# Redesigning a minibinder for an Asp23/Gls24 family protein

The target was an Asp23/Gls24 family envelope stress response protein.

Target sequence: MKLQTEKGEITISSDVFTNITGAAATNCYGVKGMAMRSKTDGLVHLLRRESMGKGVKVTYNEDSSVSIELHIMVDNGVNLMAVSRSIMSEVRYIVSRTTGAEVRSVDVCIDSMVIG

Starting binder sequence: SNLIKQLEEFLENTIKVLIAAGFTELEALLIFLKSVTITVKDPKTGELKTFDLEGKSAEEIIKTFEKMKEILDEEDKKHLEKIIKLVKEKANQ

Predicted starting complex, target first:
């Protein structure tokens, strides 16, 4: 992402974007954290706070909008549809307000549920 | 409006989000600043100067910002000084 003026430009890497997005999702009710499926054992793992951006996939579209795919783990017993809608709304709001990016879509993938 | 003012505003908004997710203020500052590359036109020479913060410690970031101040206008210098002060304060905690 770039901020441009006649005096110069600032380039901000996708790492900040994925961390902002992961933080916004993790702060939603019913979300245990961001998740990633391991290629080694095929299991879904809860990402540590420092790595939560790895659960976020960002596509930069030709019209300068972004498409976001989230991989999350949710608490047992939550309403999956309600949690998904809440995440989509909150992530869109926080990402747009914080980064100035136009968000085309937010896709929520509930990869696992915490048992207990 | 001003380049560094926009950076400061983006930093402040990002820190709030990251702190809410459980990062310390220093962690949030460094996560943000390490992802930033700044290119500024030197008004004396017309040359573009690039300042890359990736992989730098808090001390190295401060040194880089002190160099960048030499080619900024007075308003952007004030905004950059605020960022420098914040990094110094949190690195000393």

All structures and binding outcomes here were predicted by computer, not measured.

## Step 1: Ser35Gly and Thr37Ile

Binder Ser35, in helix 2, hydrogen-bonded to target Ser13 and rested against Val16. Binder Thr37, in strand 1, paired its backbone with target Thr11. For this variant, predicted binding improved greatly, making it the running best.

Both positions kept their backbone pairing. Gly35 gave up the Val16 contact, while the backbone of binder Ala21 gained a hydrogen bond to target Asn27. Removing a side chain may have let the chains settle closer, though either swap could have driven the gain.

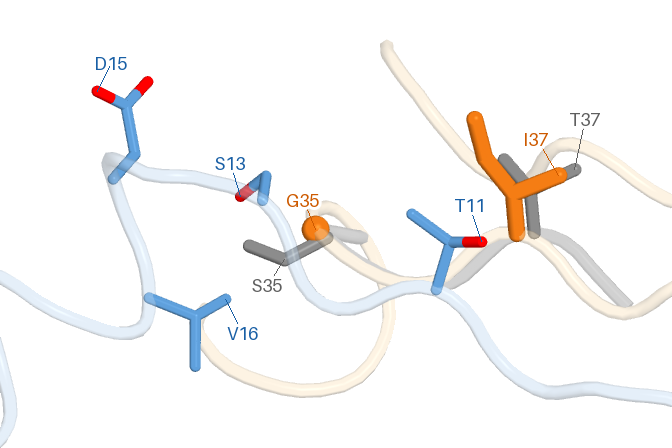
Ser35Gly and Thr37Ile, with old side chains gray, new ones orange, and target Thr11, Ser13, Asp15 and Val16 blue. Each close-up shows one of several predicted models, with close polar atoms joined by dashes; some don't hold up in repeat predictions, and the text doesn't count them.

## Step 2: Gly22Met and Ile38Val

The binder's loop residue Gly22 grazed target Arg49, and its strand residue Ile38 lay against target Ile10. After these swaps, the binder was predicted to hold on more loosely than the running best.

The Met22 backbone bonded to Arg49 and Val38 still met Ile10, but binder Phe10 lost target Leu3 and Thr98. Replacing the flexible glycine or shortening the isoleucine may have shifted helix 1.

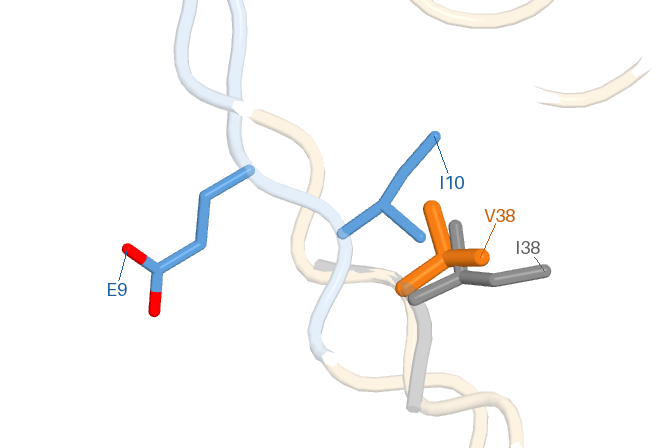
Ile38Val beside target Glu9 and Ile10.

## Step 3: Ile4Phe and Glu54Thr

Neither binder Ile4, in helix 1, nor Glu54, in a loop, touched the target consistently. In terms of predicted binding, the pair was an improvement, and both swaps were carried forward.

The new residues made no lasting contact either. However, binder Leu3 gained target Leu3 and Gln4, and binder Phe32 gained target Val16, suggesting an indirect benefit through better packing.

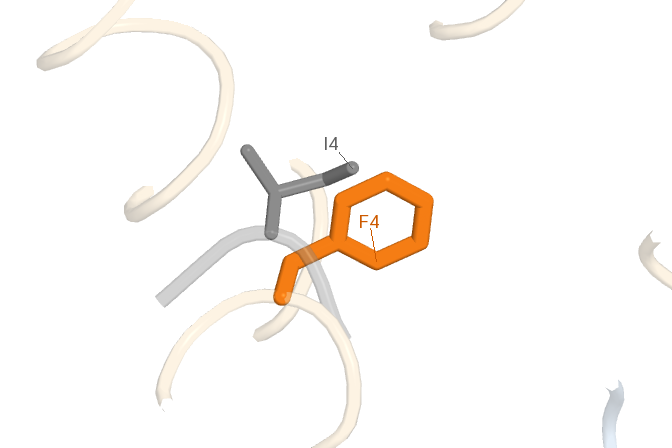
Ile4Phe, with no target residue near enough to draw.

## Step 4: Ala21Leu and Asp73Asn

Binder Ala21, ending helix 1, touched target Ala23 and bonded through its backbone to Asn27. The binder's loop residue Asp73 formed a salt bridge with target Lys7. For this variant, predicted binding deteriorated sharply.

Leu21 pressed against target Ala23, Ala24 and Asn27 without the hydrogen bond, and neutral Asn73 lost the salt bridge. Leucine may have been too bulky where the two helices met, although its effect was not isolated.

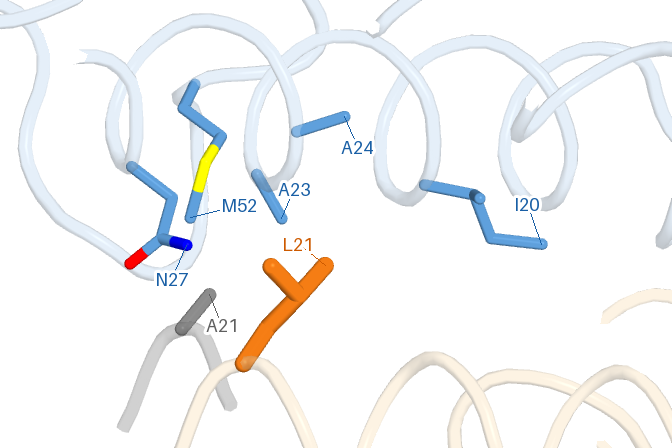
Ala21Leu among target Ile20, Ala23, Ala24, Asn27 and Met52.

## Step 5: Asn2Ser and Thr39Asn

Near the binder's N-terminus, Asn2 brushed target Thr5, while Thr39 in strand 1 paired with the backbone of target Glu9. After these swaps, the binder was expected to hold on more tightly, and it became the running best.

Both contacts persisted, and binder Leu7 additionally reached target Leu3. That hydrophobic packing may have helped, but the swapped residues' own contacts did not explain the gain.

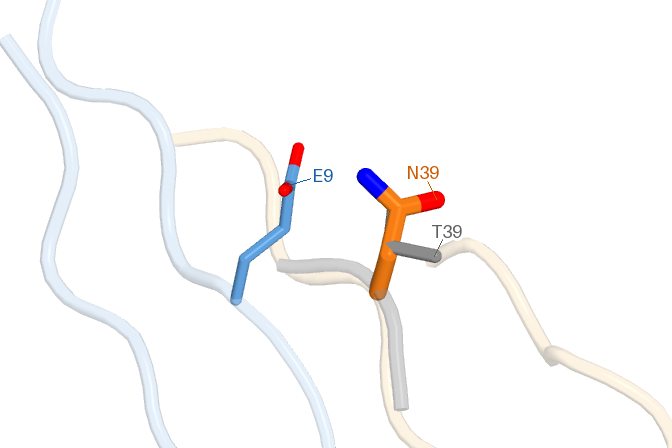
Thr39Asn opposite target Glu9.

## Step 6: Phe10Trp and Val17Ser

In the binder's helix 1, Phe10 nestled among target Leu3, Ile12, Thr98 and Thr99. Binder Val17 touched target Ala23 and Ile94, and its backbone bonded to Asn27. In terms of predicted binding, these swaps were a large step backward.

Trp10 kept most of that packing and hydrogen-bonded to the Thr98 backbone, but Ser17 made only glancing contacts. A small polar serine probably left hydrophobic surface poorly covered, and the larger ring may also have fitted awkwardly.

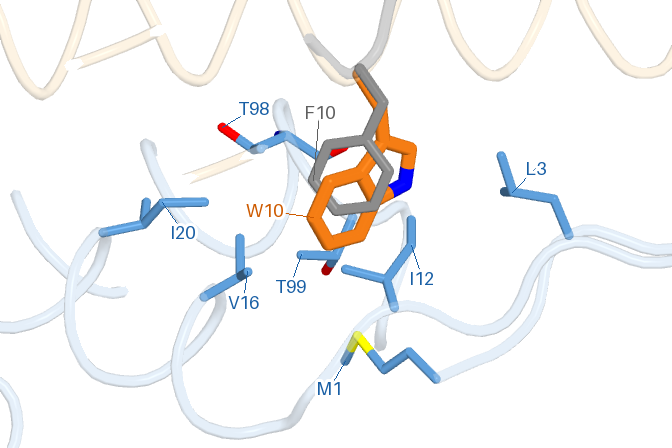
Phe10Trp with target residues including Met1, Leu3, Ile12, Thr98 and Thr99.

## Step 7: Leu3Met and Gln6Leu

Early in helix 1, binder Leu3 spanned target Leu3, Gln4, Thr5, Gly8, Glu9 and Ile10, across a hairpin that binder Gln6 only skimmed. For this variant, binding to the target probably deteriorated.

Met3 lost target Leu3 and Gln4, and Leu6 stayed peripheral. Leucine's branched shape seemed to cover the paired strands better than a flexible methionine, while added hydrophobicity at position 6 brought no firm contact.

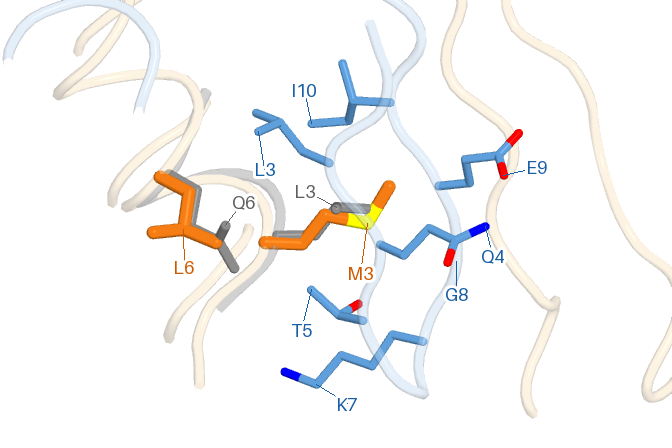
Leu3Met and Gln6Leu near target Leu3, Gln4, Thr5 and Ile10.

## Step 8: Asn13Asp and Asp73Glu

Binder Asn13, in helix 1, leaned on target Thr98, and binder Asp73 paired with the charge of target Lys7. After these swaps, the modelled binder held on more loosely than the running best.

Asp13 added a salt bridge to target Arg97, and Glu73 retained the one to Lys7, so the contacts did not explain the loss. One possibility is that stripping water from the new charge cost more than the salt bridge repaid.

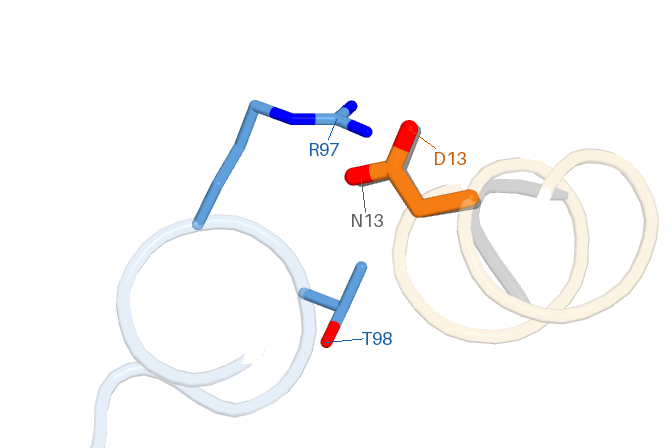
Asn13Asp beside target Arg97 and Thr98.

## Step 9: Ser1Tyr and Gly35Thr

The binder's terminal Ser1 lightly touched target Thr5, and its Gly35 paired with the backbone of target Ser13. In terms of computed binding, this was a major setback.

Tyr1 remained marginal. Thr35 kept the pairing and pressed on target Ser13 and Val16, but binder Phe10 lost target Leu3, and binder Val17 lost target Ala23 and Asn27. A side chain at position 35 may have acted as a wedge, disturbing helix 1's fit.

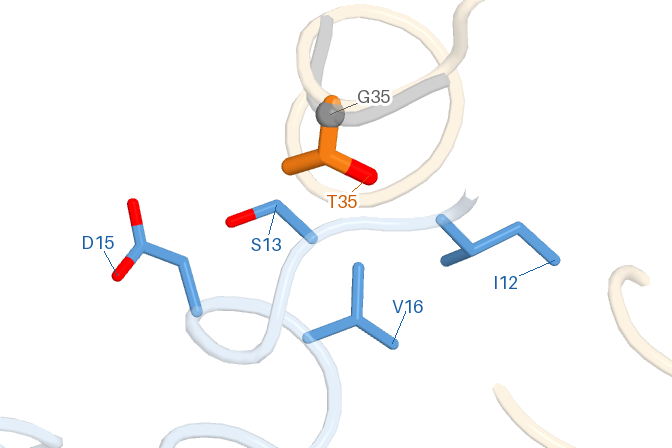
Gly35Thr near target Ile12, Ser13, Asp15 and Val16.

## Step 10: Phe4Trp and Ala21Pro

In the running best, binder Phe4 now rested on target Ile10, while binder Ala21 engaged target Ala23 and Asn27. For this variant, binding probably weakened.

Trp4 kept Ile10 and Pro21 kept Ala23, but the backbone bonds from binder positions 17 and 21 to Asn27 disappeared. Proline lacks an amide hydrogen and constrains the backbone, so it may have distorted the end of the helix.

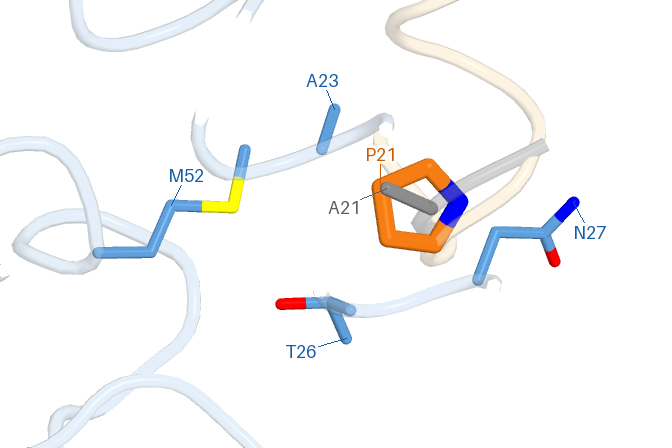
Ala21Pro near target Ala23, Thr26, Asn27 and Met52.

## Step 11: Gly22Trp and Ile37Leu

Binder Gly22 just reached target Arg49, and binder Ile37 paired with the backbone of target Thr11. After these swaps, the binder was predicted to hold on far more loosely than the running best.

Leu37 preserved the pairing and the Trp22 backbone bonded to Arg49, but helix 1 lost its bonds to target Asn27. As in step 2, the loop may have needed glycine's flexibility. Leucine's weaker preference for strands could also have contributed.

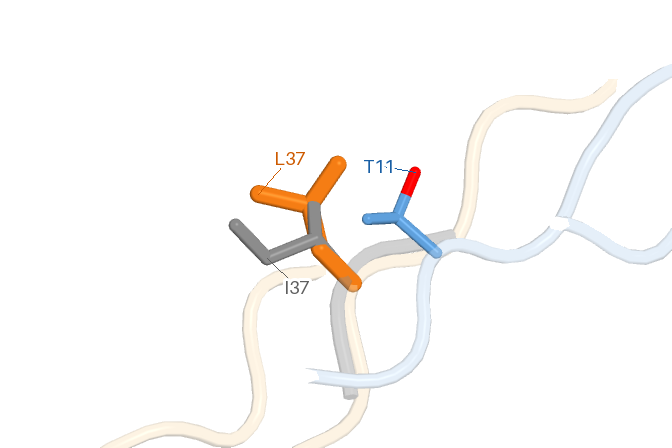
Ile37Leu opposite target Thr11.

## Step 12: Phe10Ala and Leu18Ile

Binder Phe10 bridged the target's strand residues Leu3 and Ile12 and its helical Thr98 and Thr99. Farther along helix 1, binder Leu18 skimmed target Asn19, Ile20 and Ala23. In terms of predicted binding, the pair fell far behind the running best.

Ala10 made no lasting contact, and Ile18 only brushed Ala23. Removing the ring probably left a cavity in the interface.

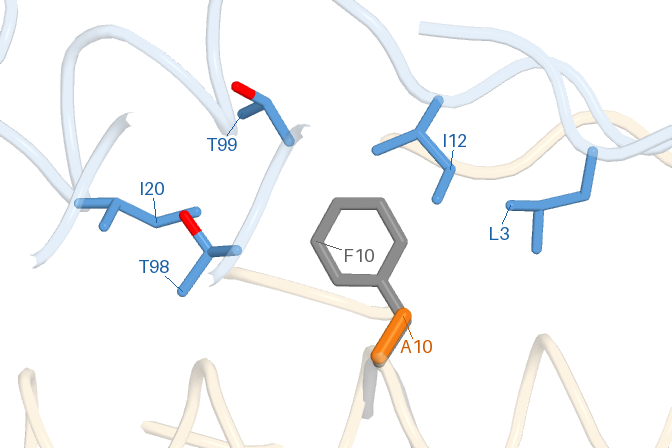
Phe10Ala amid target Leu3, Ile12, Ile20, Thr98 and Thr99.

## Step 13: Phe23Tyr and Asp73Ser

The binder's loop residue Phe23 lay against target Arg49, Glu50 and Met52, and its Asp73 formed the salt bridge to target Lys7. For this variant, binding probably remained about the same, and the running best stayed in place.

Tyr23 traded Glu50 packing for a hydrogen bond to the Arg49 backbone, while Ser73 lost the salt bridge. Either both changes mattered little or they offset each other.

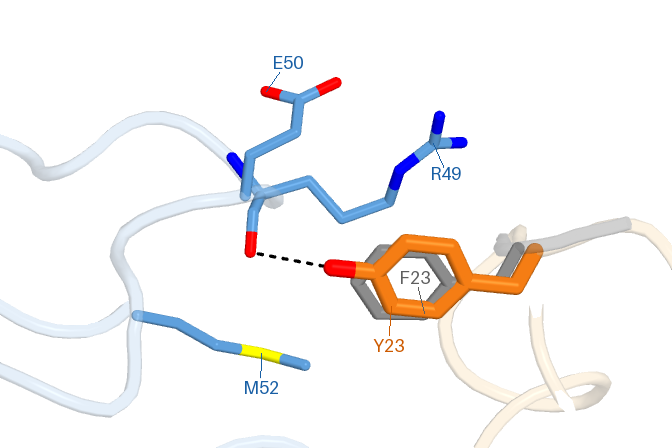
Phe23Tyr beside target Arg49, Glu50 and Met52.

## Step 14: Gly35His and Lys41Pro

Binder Gly35 and the strand residue Lys41 paired with the target backbone at Ser13 and Lys7, respectively. After these swaps, the binder's predicted grip was looser than that of the running best.

His35 kept its bond and added packing against target Ser13, Asp15 and Val16. Pro41 touched Lys7 but no longer bonded to it. Proline probably cut the strand pairing short, and histidine may have crowded its site.

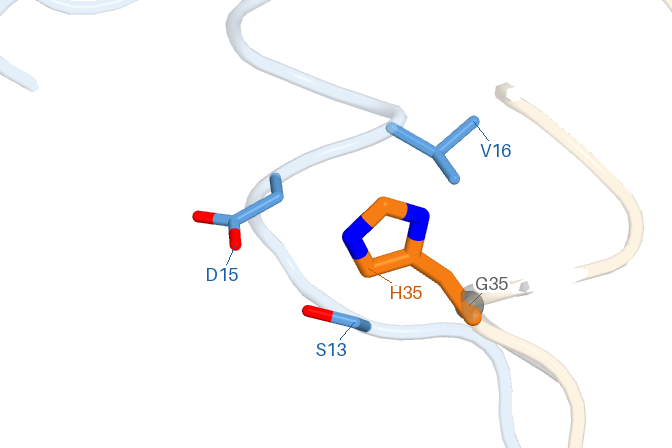
Gly35His near target Ser13, Asp15 and Val16.

## Step 15: Leu3Phe and Gln6Ala

Binder Leu3 covered both strands of the target hairpin, with binder Gln6 at its margin. In terms of expected binding, these swaps were a step backward.

Phe3 reached target Lys7 but lost Leu3, Gln4 and Glu9, and Ala6 made little contact. Binder Leu7 and Phe10 also lost target Leu3, suggesting that the flat ring fitted this hydrophobic cluster less well than leucine.

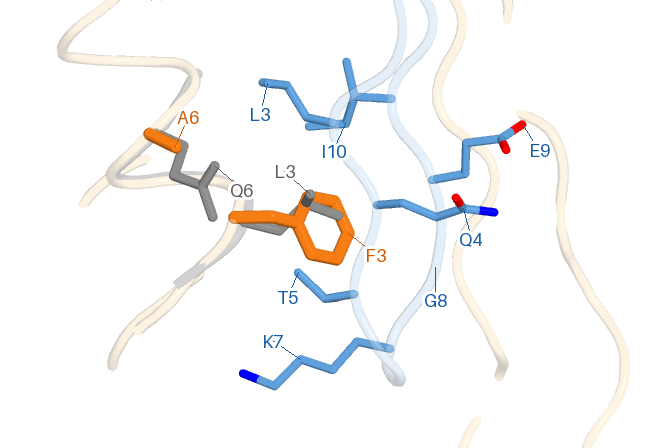
Leu3Phe and Gln6Ala near target Leu3, Thr5, Lys7 and Ile10.

## Step 16: Phe10Gln and Val17His

Binder Phe10 sat among target Leu3, Ile12, Thr98 and Thr99, while binder Val17 met target Ala23, Asn27 and Ile94. For this variant, computed binding deteriorated severely.

Gln10 touched target Met1, Leu3 and Ile12 but lost both threonines, and His17 exchanged valine's partners for Thr98. Polar side chains were probably a poor match for this largely nonpolar surface.

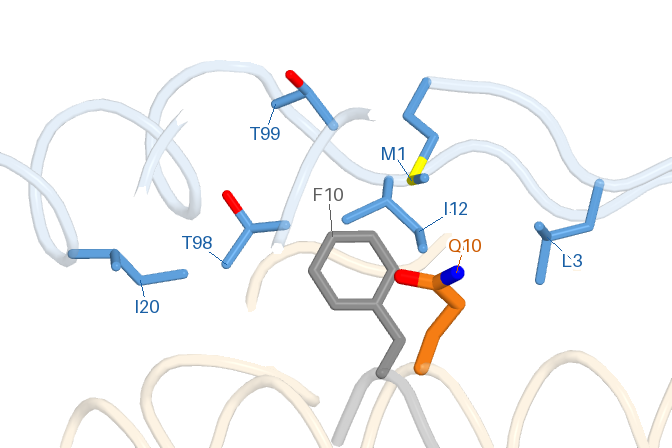
Phe10Gln with target Met1, Leu3, Ile12, Ile20, Thr98 and Thr99.

## Step 17: Phe4Tyr and Val36Thr

Binder Phe4 rested on target Ile10, and binder Val36, in strand 1, grazed target Ile10, Thr11 and Ile12. After these swaps, the binder was expected to hold on less tightly than the running best.

Both positions kept their contacts, although binder Leu7 lost target Leu3. Each swap introduced a hydroxyl, which may have been costly in hydrophobic surroundings.

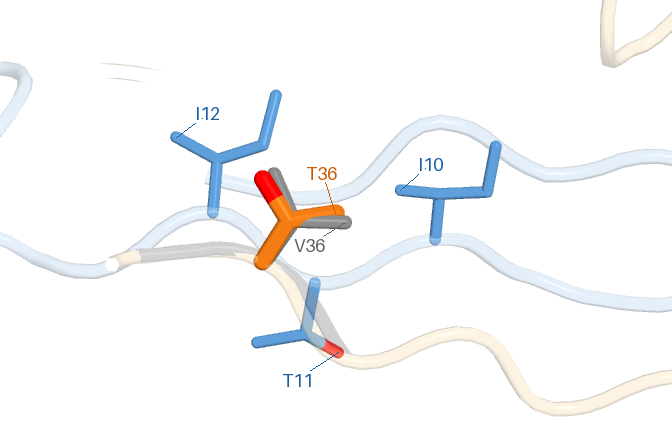
Val36Thr alongside target Ile10, Thr11 and Ile12.

## Step 18: Leu3Ser and Ala21Val

Binder Leu3 lay across the target hairpin, and binder Ala21 sat against target Ala23 and bonded to Asn27. In terms of predicted binding, the pair was a loss relative to the running best.

Ser3 scarcely reached the hairpin. Val21 added target Thr26, Arg49 and Met52 but lost the Asn27 bond, as leucine and proline had. Serine was probably too small and polar, and valine perhaps too large.

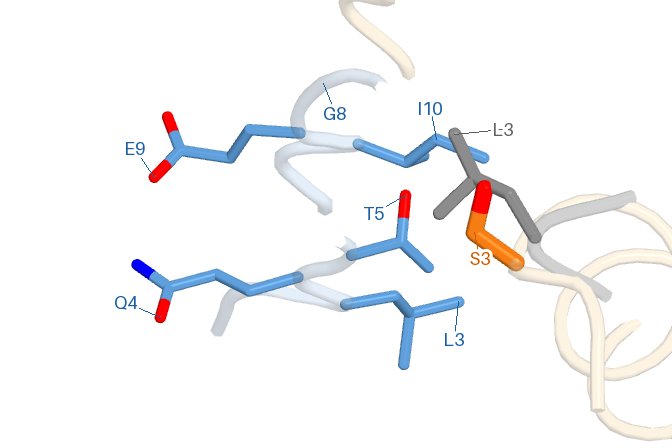
Leu3Ser near target Leu3, Gln4, Thr5, Gly8, Glu9 and Ile10.

## Step 19: Leu3Val and Leu7Val

Binder Leu3 and Leu7, one helical turn apart, both touched target Leu3 and Ile10. For this variant, predicted binding fell steeply.

Both valines kept Ile10 but lost target Leu3, and Val3 also lost Gln4, Thr5 and Glu9 while gaining Lys7. Valine is shorter than leucine and less suited to helices, and either property could have hurt.

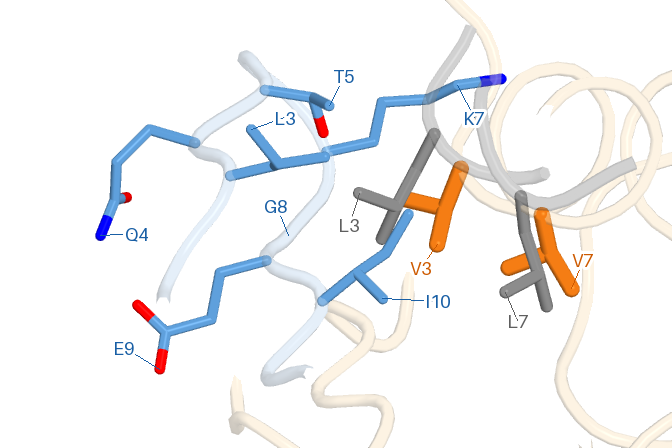
Leu3Val and Leu7Val near target Leu3, Lys7, Gly8 and Ile10.

## What the predictions favored

The best design overall came from step 5 and carried Asn2Ser, Ile4Phe, Ser35Gly, Thr37Ile, Thr39Asn and Glu54Thr. It was predicted to bind far better than the start, with a confidently modelled interface.

Final binder sequence: SSLFKQLEEFLENTIKVLIAAGFTELEALLIFLKGVIINVKDPKTGELKTFDLTGKSAEEIIKTFEKMKEILDEEDKKHLEKIIKLVKEKANQ

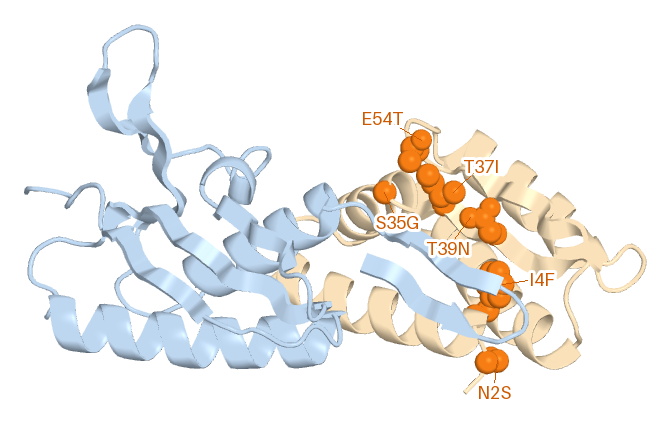
The final complex, with the target pale blue, the binder pale orange and side chains that differ from the start as orange spheres.

Because swaps came in pairs, preferences at single positions remain inferences. The predictions favored a hydrophobic face on the binder's helix 1: leucines at 3 and 7 and phenylalanine at 4 over the target hairpin, phenylalanine at 10 between target Ile12 and Thr98, and valine at 17 against target Ala23 and Ile94. They also favored small binder residues at Ala21, Gly22 and Gly35, and backbone pairing from binder positions 35, 37, 39 and 41 to target Ser13, Thr11, Glu9 and Lys7. Binder position 23 appeared to accept phenylalanine or tyrosine against target Arg49 and Met52.

The predictions disfavored shrinking, enlarging or adding polarity to the hydrophobic anchors, adding bulk at the small positions, and placing proline at 21 or 41. New salt bridges and hydrogen bonds often appeared in designs predicted to bind worse, so preserving the overall fit seemed to matter more than adding a polar contact.